An arginine juts from one helix of this binding site, its long hydrocarbon stem ending in a positive charge. It belongs to the target, an InsJ-like helix-turn-helix domain-containing protein of insertion element IS150, from Pasteurellaceae. The binder is a helical minibinder of 92 residues. All structures and binding outcomes here come from computation, not measurement.

Target sequence: MTKYNQSFKQQVIEFYLQNGKNRSLTRQHFQLAKTTLERWINQYNHNGNNGLAVLGKKRIYSPEFKLSVVQAVKNGQFSARNACFHFGIANSGIISQWLQALINRV

Starting binder: MSERLKEYEKEADNINSEEDLYDFVEKQMGKMPIVDEGYYEYGEAIFDAMDEHEDIIENGSKKEKKKAKKILFKEMDEIMDEVEAEYKKENQ

Co-folded model of the target and the binder:
Amino acid sequence: MTKYNQSFKQQVIEFYLQNGKNRSLTRQHFQLAKTTLERWINQYNHNGNNGLAVLGKKRIYSPEFKLSVVQAVKNGQFSARNACFHFGIANSGIISQWLQALINRV
Amino acid sequence: MSERLKEYEKEADNINSEEDLYDFVEKQMGKMPIVDEGYYEYGEAIFDAMDEHEDIIENGSKKEKKKAKKILFKEMDEIMDEVEAEYKKENQ
């Protein structure tokens, strides 16, 4: 299913940290897209190596937390992409799902 | 061709940059059944598939972009099929 396992993601992050947090150098060294590396850096920064794990089952977010994230995005305070960095969300697809679910519940 | 793949193909002409591609992929992610981090691996698989084609979508010729989109849409459709199957299994 996923292209990259946790061990590879950890190698990428170790290189990044050992080389002055140089994103461009890390992307070039591992041949990664900018969006991919940004996602993994965010995951690591919020949850360490556990943030890089492939999770088999859902994590539970409180309705209050989900609502605060969605409102910040709908109000234009953050793009969904930037909200991931601010709130520690693994990828913006999760926020897109929350936005869609809110629309359907109105 | 699946109905989902037909819908992707309708959007193809509107995808001409990395930003267009990211916005398209993010929108399609919102159409999955509710995803908490338990479906996180499917979201990562879709973004990884997108990564394979970002440079070509941004910098390629019209022909190269069209080919890349066709490949990516098929990959995404297959991943979405697996998500739906897993969702039904967990909710039976």

The arginine is the target's R39. Each design makes its changes to the incumbent, the best binder so far, and is compared with it.

What happens when the starting binder takes A45T and E90Y?

The design comes out behind in the prediction. The binder's A45, in helix 3, rests against the target's M1 and T2, where a branched threonine may fit less easily. Its E90, in helix 4, has no regular partner. The variant cannot be placed reliably, so its contacts are unknown and the starting binder stays.

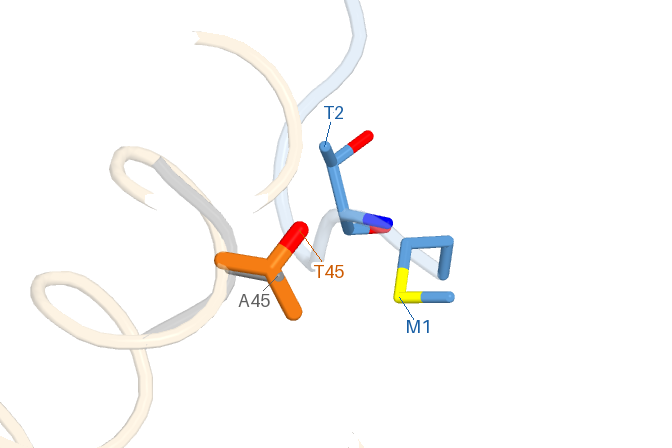
A45T on the earlier design's pose, with the old side chain gray, the new one orange and the target's M1 and T2 blue. Throughout, dashed lines are the polar contacts of just the one model drawn; some don't hold up in repeat predictions, and the text doesn't count them.

How do Y22W and D51M fare?

They are predicted to destabilize the complex, and the binding mode becomes uncertain. Y22, in binder helix 2, lies against the target's R81 and hydrogen-bonds to S92. D51, in helix 3, touches the target's A33 and T36. Tryptophan is bulkier and lacks the hydroxyl, while methionine removes a charge, and either could be responsible.

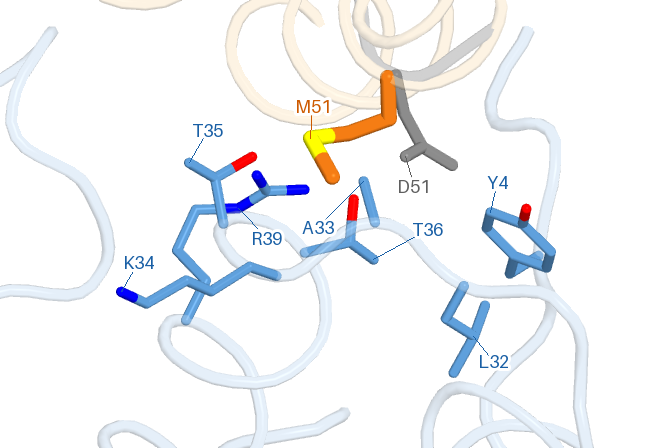
D51M on the earlier design's pose, near the target's A33, T36 and R39.

What about G30A with E44D?

This pair also comes out behind in the prediction, without a dependable placement. The backbone of the binder's G30, in helix 2, hydrogen-bonds to the target's S96. E44, in helix 3, forms a salt bridge with the target's R39 and hydrogen-bonds to Q43 and N91. Aspartate keeps the charge but is a carbon shorter, so it may not reach these partners.

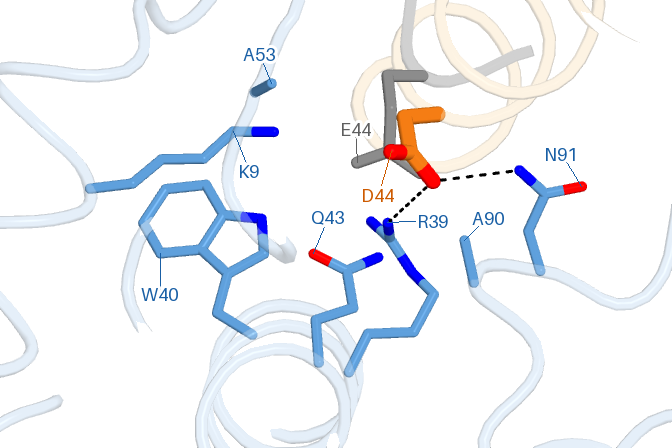
E44D with the target's R39, Q43 and N91.

What do I34P and M50K do?

Together they are predicted to stabilize the complex, and this design becomes the incumbent. Before and after, the binder's loop position 34 only grazes the target's Q97, and position 50 in helix 3 only grazes T35. Elsewhere, the binder's P33 gains a backbone hydrogen bond to the target's Q97, and binder Y22 settles against target S92, though some other packing is lost. Proline may stiffen the loop helpfully, but neither change is tested alone.

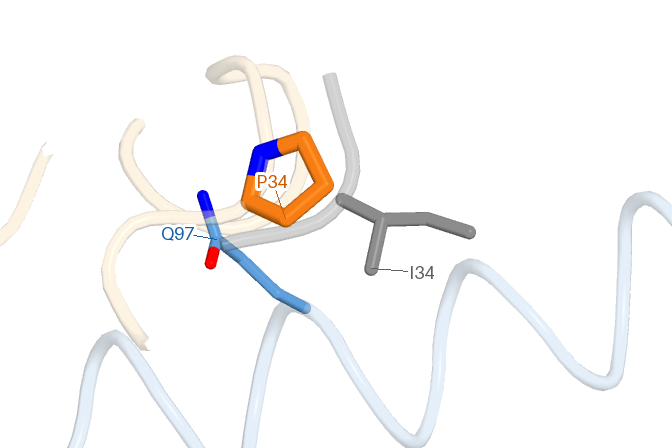
I34P beside the target's Q97.

Where do M29F and F47M leave the binder?

It falls far behind in the prediction, with no trustworthy pose. Its M29, in helix 2, touches the target's G93 and makes a backbone hydrogen bond to Q97. Its F47, in helix 3, lies against the target's R39 and N91. A rigid ring may crowd the first spot, while a flexible methionine may cover the second less well.

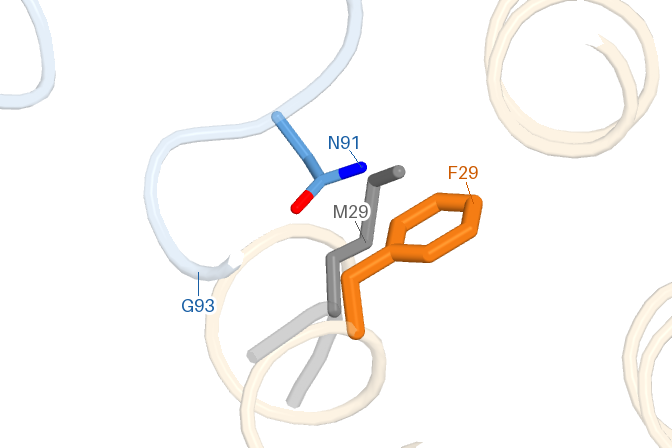
M29F near the target's N91 and G93.

What is the effect of E44T, F47M and E54Q?

These helix 3 changes are predicted to destabilize the complex greatly. In the incumbent, E44 pairs with the target's K9 and R39, and E54 hydrogen-bonds to both the side chain and backbone of the target's T35. The design removes both charges along with the ring at 47, perhaps a poor trade against so basic a surface. Its pose is too uncertain to show which loss matters.

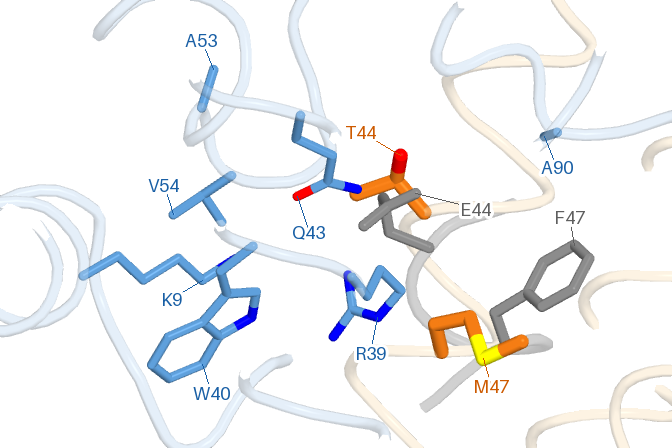
E44T and F47M with the target's K9, R39 and Q43.

How does the binder respond to M32S and G43S?

It comes out ahead in the prediction, and both changes are carried forward. G43, in helix 3, hardly reaches the target's N91, whereas serine hydrogen-bonds to it, a plausible source of the gain. In the loop, S32 loses the backbone hydrogen bond that M32 makes to the target's Q97. Other contacts rearrange too, with the binder's Y39 now meeting Q97 and its Y40 meeting the target's L55 and Y61.

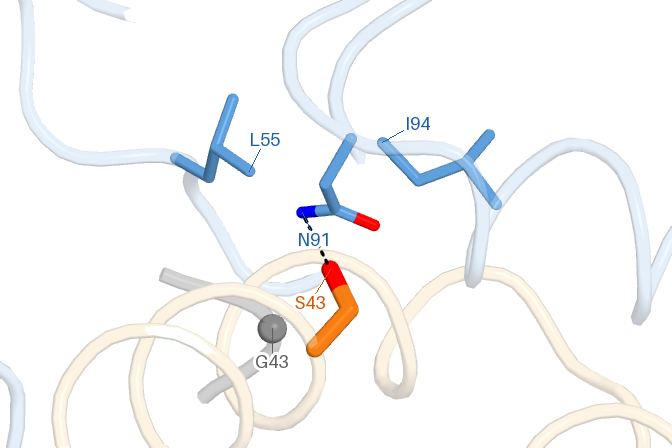
G43S among the target's L55, N91 and I94.

What follows from S32M and Y39N?

The complex is predicted to be strongly destabilized, and no clear pose emerges. Both are binder loop positions. S32 has no lasting contact and returns to its original methionine, while Y39 lies against the target's Q97. Asparagine offers much less surface than tyrosine, which may leave the loop poorly supported.

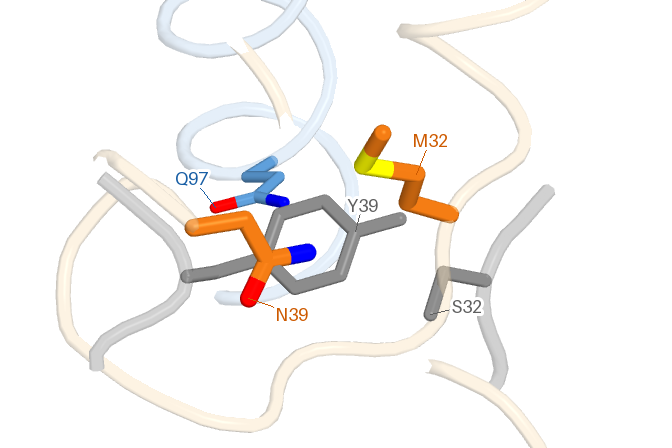
Y39N and S32M near the target's Q97.

How does G38S combine with F47I?

The pair comes out far behind in the prediction and cannot be positioned with confidence. The binder's loop residue G38 hydrogen-bonds backbone to backbone with the target's K57, possibly using a conformation easiest for glycine. Its F47 now covers the target's N91 and G93, and isoleucine, though hydrophobic, has no flat face to offer them.

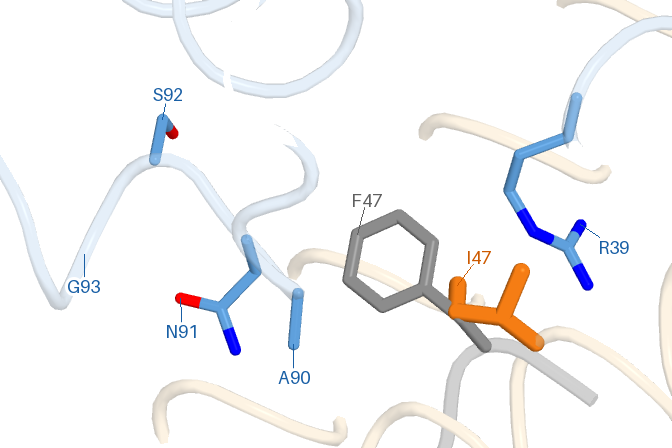
F47I with the target's R39, N91 and G93.

What if E90Q accompanies S32M and Y39N?

Again the changes are predicted to destabilize the complex severely, leaving the pose unresolved. The binder's E90 has no steady partner on the target, and neutralizing it does not rescue the loop pair. The loss of the binder's Y39 ring from the target's Q97 remains a possible cause.

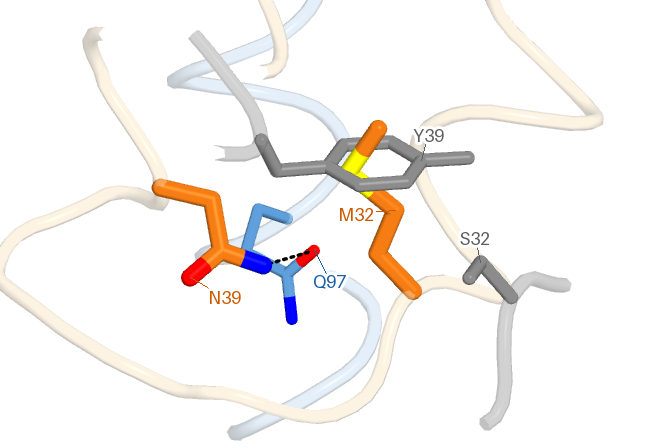
The loop changes Y39N and S32M beside the target's Q97.

How do P34I and Y39E compare with the incumbent?

They land far behind in the prediction, with no reliable pose. The binder's P34 makes no persistent contact, and isoleucine is its starting residue. Glutamate at 39 might seem suited to the target's nearby K57 and K58, but like asparagine it gives up the ring that meets Q97. That shared loss suggests the ring matters, although it is never replaced alone.

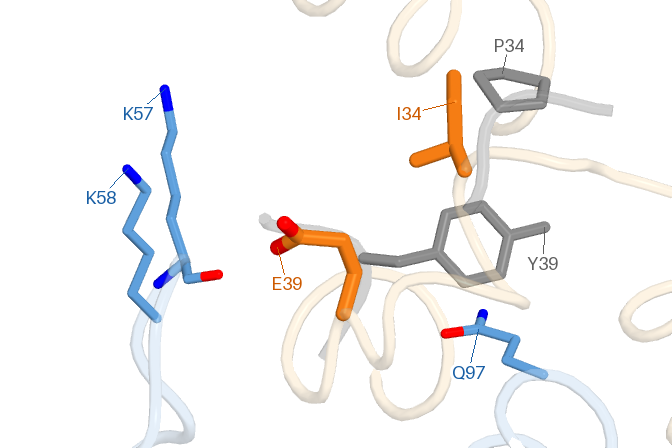
Y39E and P34I on the earlier design's pose, with the target's K57, K58 and Q97.

What comes of V25M, S32M and L72F?

They are predicted to stabilize the complex greatly, and this design is the new incumbent. Binder positions 25, in helix 2, and 72, in helix 4, have no steady target contact before or after, and M32 merely brushes the target's Q97. Elsewhere, the binder's E18 gains contact with the target's T35, its Y39 trades Q97 for K58, and its Y40 trades L55 and Y61 for A90.

Direct contacts do not explain so large a gain, though the bigger side chains may improve the binder's own packing. Since S32M is tolerated here, Y39N looks the likelier culprit in the earlier designs that have both.

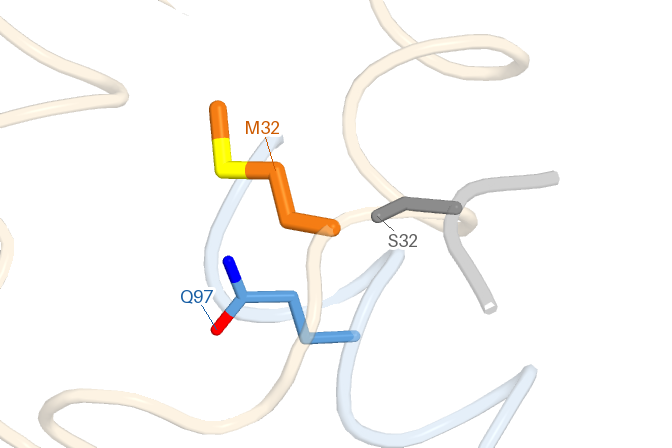
S32M next to the target's Q97.

What do E41N and E52S bring to helix 3?

The design comes out far behind in the prediction. The binder's E41 rests on the target's V54, whereas asparagine only skims T2 and L55. Its E52 forms a salt bridge with the target's K3, which serine scarcely reaches. The binder's D48 and E54 also lose hydrogen bonds to the target backbone, suggesting that the shorter, neutral residues loosen the helix more widely.

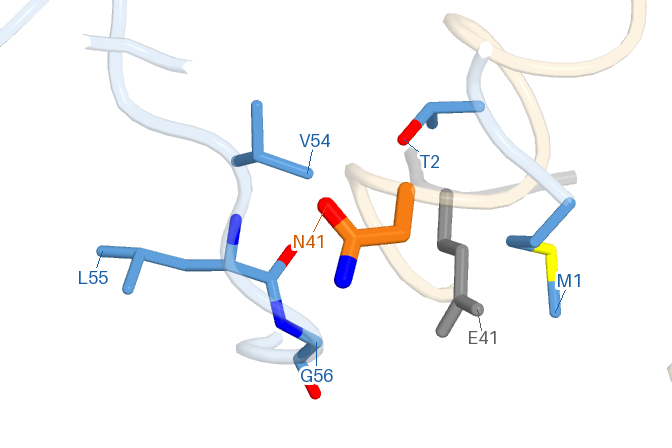
E41N near the target's T2, V54 and L55.

How does a design with Y22L, E37T and E54Y fare?

It is predicted to destabilize the complex sharply, and its placement is uncertain. Each change removes a polar group in use. The binder's Y22 hydrogen-bonds to the target's S92, its loop residue E37 pairs with the target's K66, and its E54 hydrogen-bonds to the target's K34 backbone and T35. The new side chains probably cannot reproduce these interactions, but their costs cannot be separated.

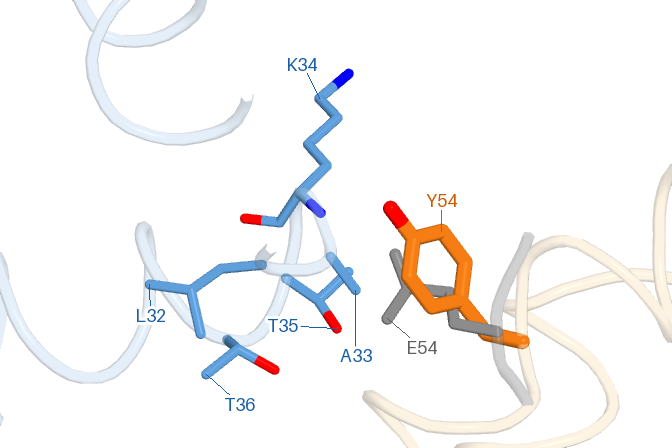
E54Y on the earlier design's pose, beside the target's A33, K34 and T35.

What happens with D48N and E52Y?

The binder drops far behind in the prediction, and its pose shifts. Its D48, in helix 3, forms a salt bridge with the target's R39 and hydrogen-bonds to the backbone of K3 and Y4, while asparagine simply touches T2. Y52 gains hydrogen bonds to the target's T2 and K3 backbone but cannot keep the K3 salt bridge. The binder's E18 and E37 lose their salt bridges too, and the new contacts apparently do not compensate.

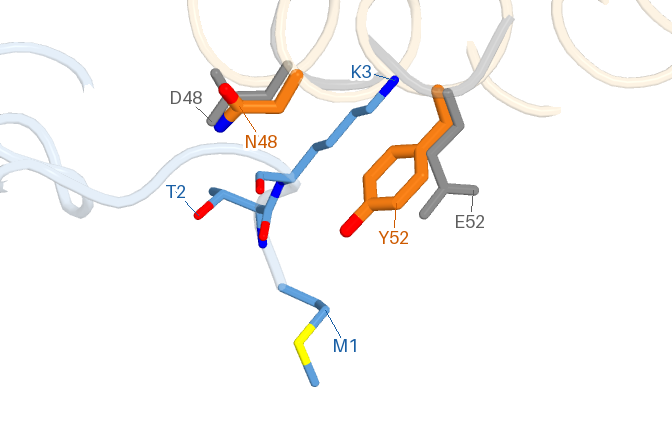
D48N and E52Y with the target's M1, T2 and K3, the old binder laid onto the new pose.

What is the result of Y40F and A45V?

The pair is predicted to destabilize the complex substantially, and the binder moves. At position 40, in helix 3, phenylalanine still meets the target's R59, A90 and I94, but loses V54 and tyrosine's hydrogen bonds to R59 and the G51 backbone. V45 loses alanine's contact with the target's M1 and T2. As with threonine earlier, branching at 45 may be awkward, though the missing hydroxyl could equally explain the result.

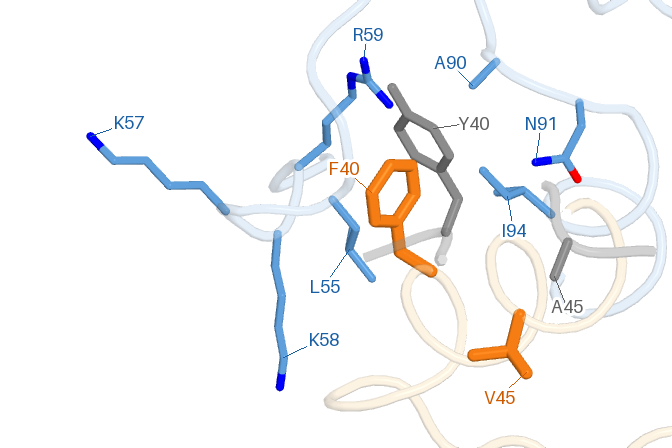
Y40F and A45V with the target's R59, A90 and I94.

What about S43N with F47K?

This design comes out far behind in the prediction, with no settled pose, so the incumbent stands. The binder's S43 hydrogen-bonds to the target's N91 in a spot that may be too tight for asparagine. Lysine at 47 replaces the ring lying against the target's R39 with a like charge, which could repel it.

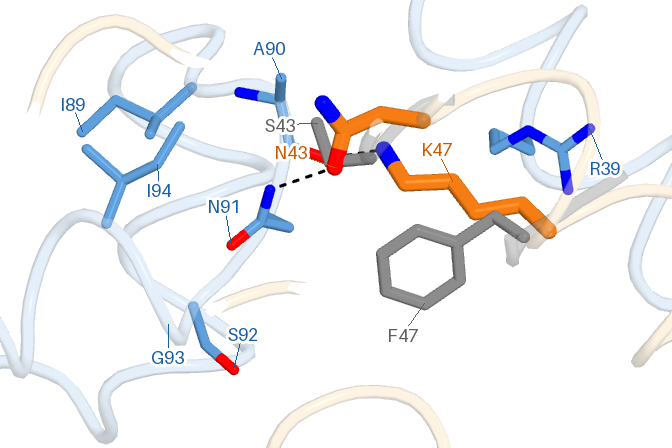
F47K and S43N with the target's R39, N91 and G93.

The best design overall carries V25M, I34P, G43S, M50K and L72F, with M32 restored. It comes out far ahead of the start in the prediction, with a confidently modelled interface.

Final binder: MSERLKEYEKEADNINSEEDLYDFMEKQMGKMPPVDEGYYEYSEAIFDAKDEHEDIIENGSKKEKKKAKKIFFKEMDEIMDEVEAEYKKENQ

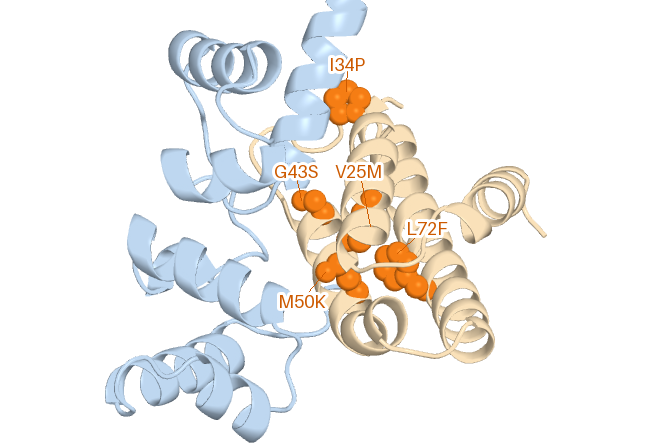
The final complex, with the target pale blue, the binder pale orange and side chains that differ from the start as orange spheres.

What does this target want from a binder?

The predictions favor an acidic helix 3, with binder E44 and D48 pairing with the target's R39, E52 pairing with K3, and D51 and E54 hydrogen-bonding around the target's A33 to T36. They favor a ring at binder position 47 against the target's R39 and N91, a serine at 43 bonded to N91, and a small alanine at 45. Tyrosines suit binder positions 22, 39 and 40, providing broad surfaces and, at 22 and 40, hydrogen bonds. Toward the edges, binder E18 and E37 pair with the target's R81 and K66.

Because the changes come in groups, these preferences are inferences. The predictions disfavor designs that shorten or neutralize the interface acids, replace the contacting aromatics or put a branched residue at 45. They favor keeping those contacts while adding a small polar group at 43 and adjusting positions that touch the target little or not at all.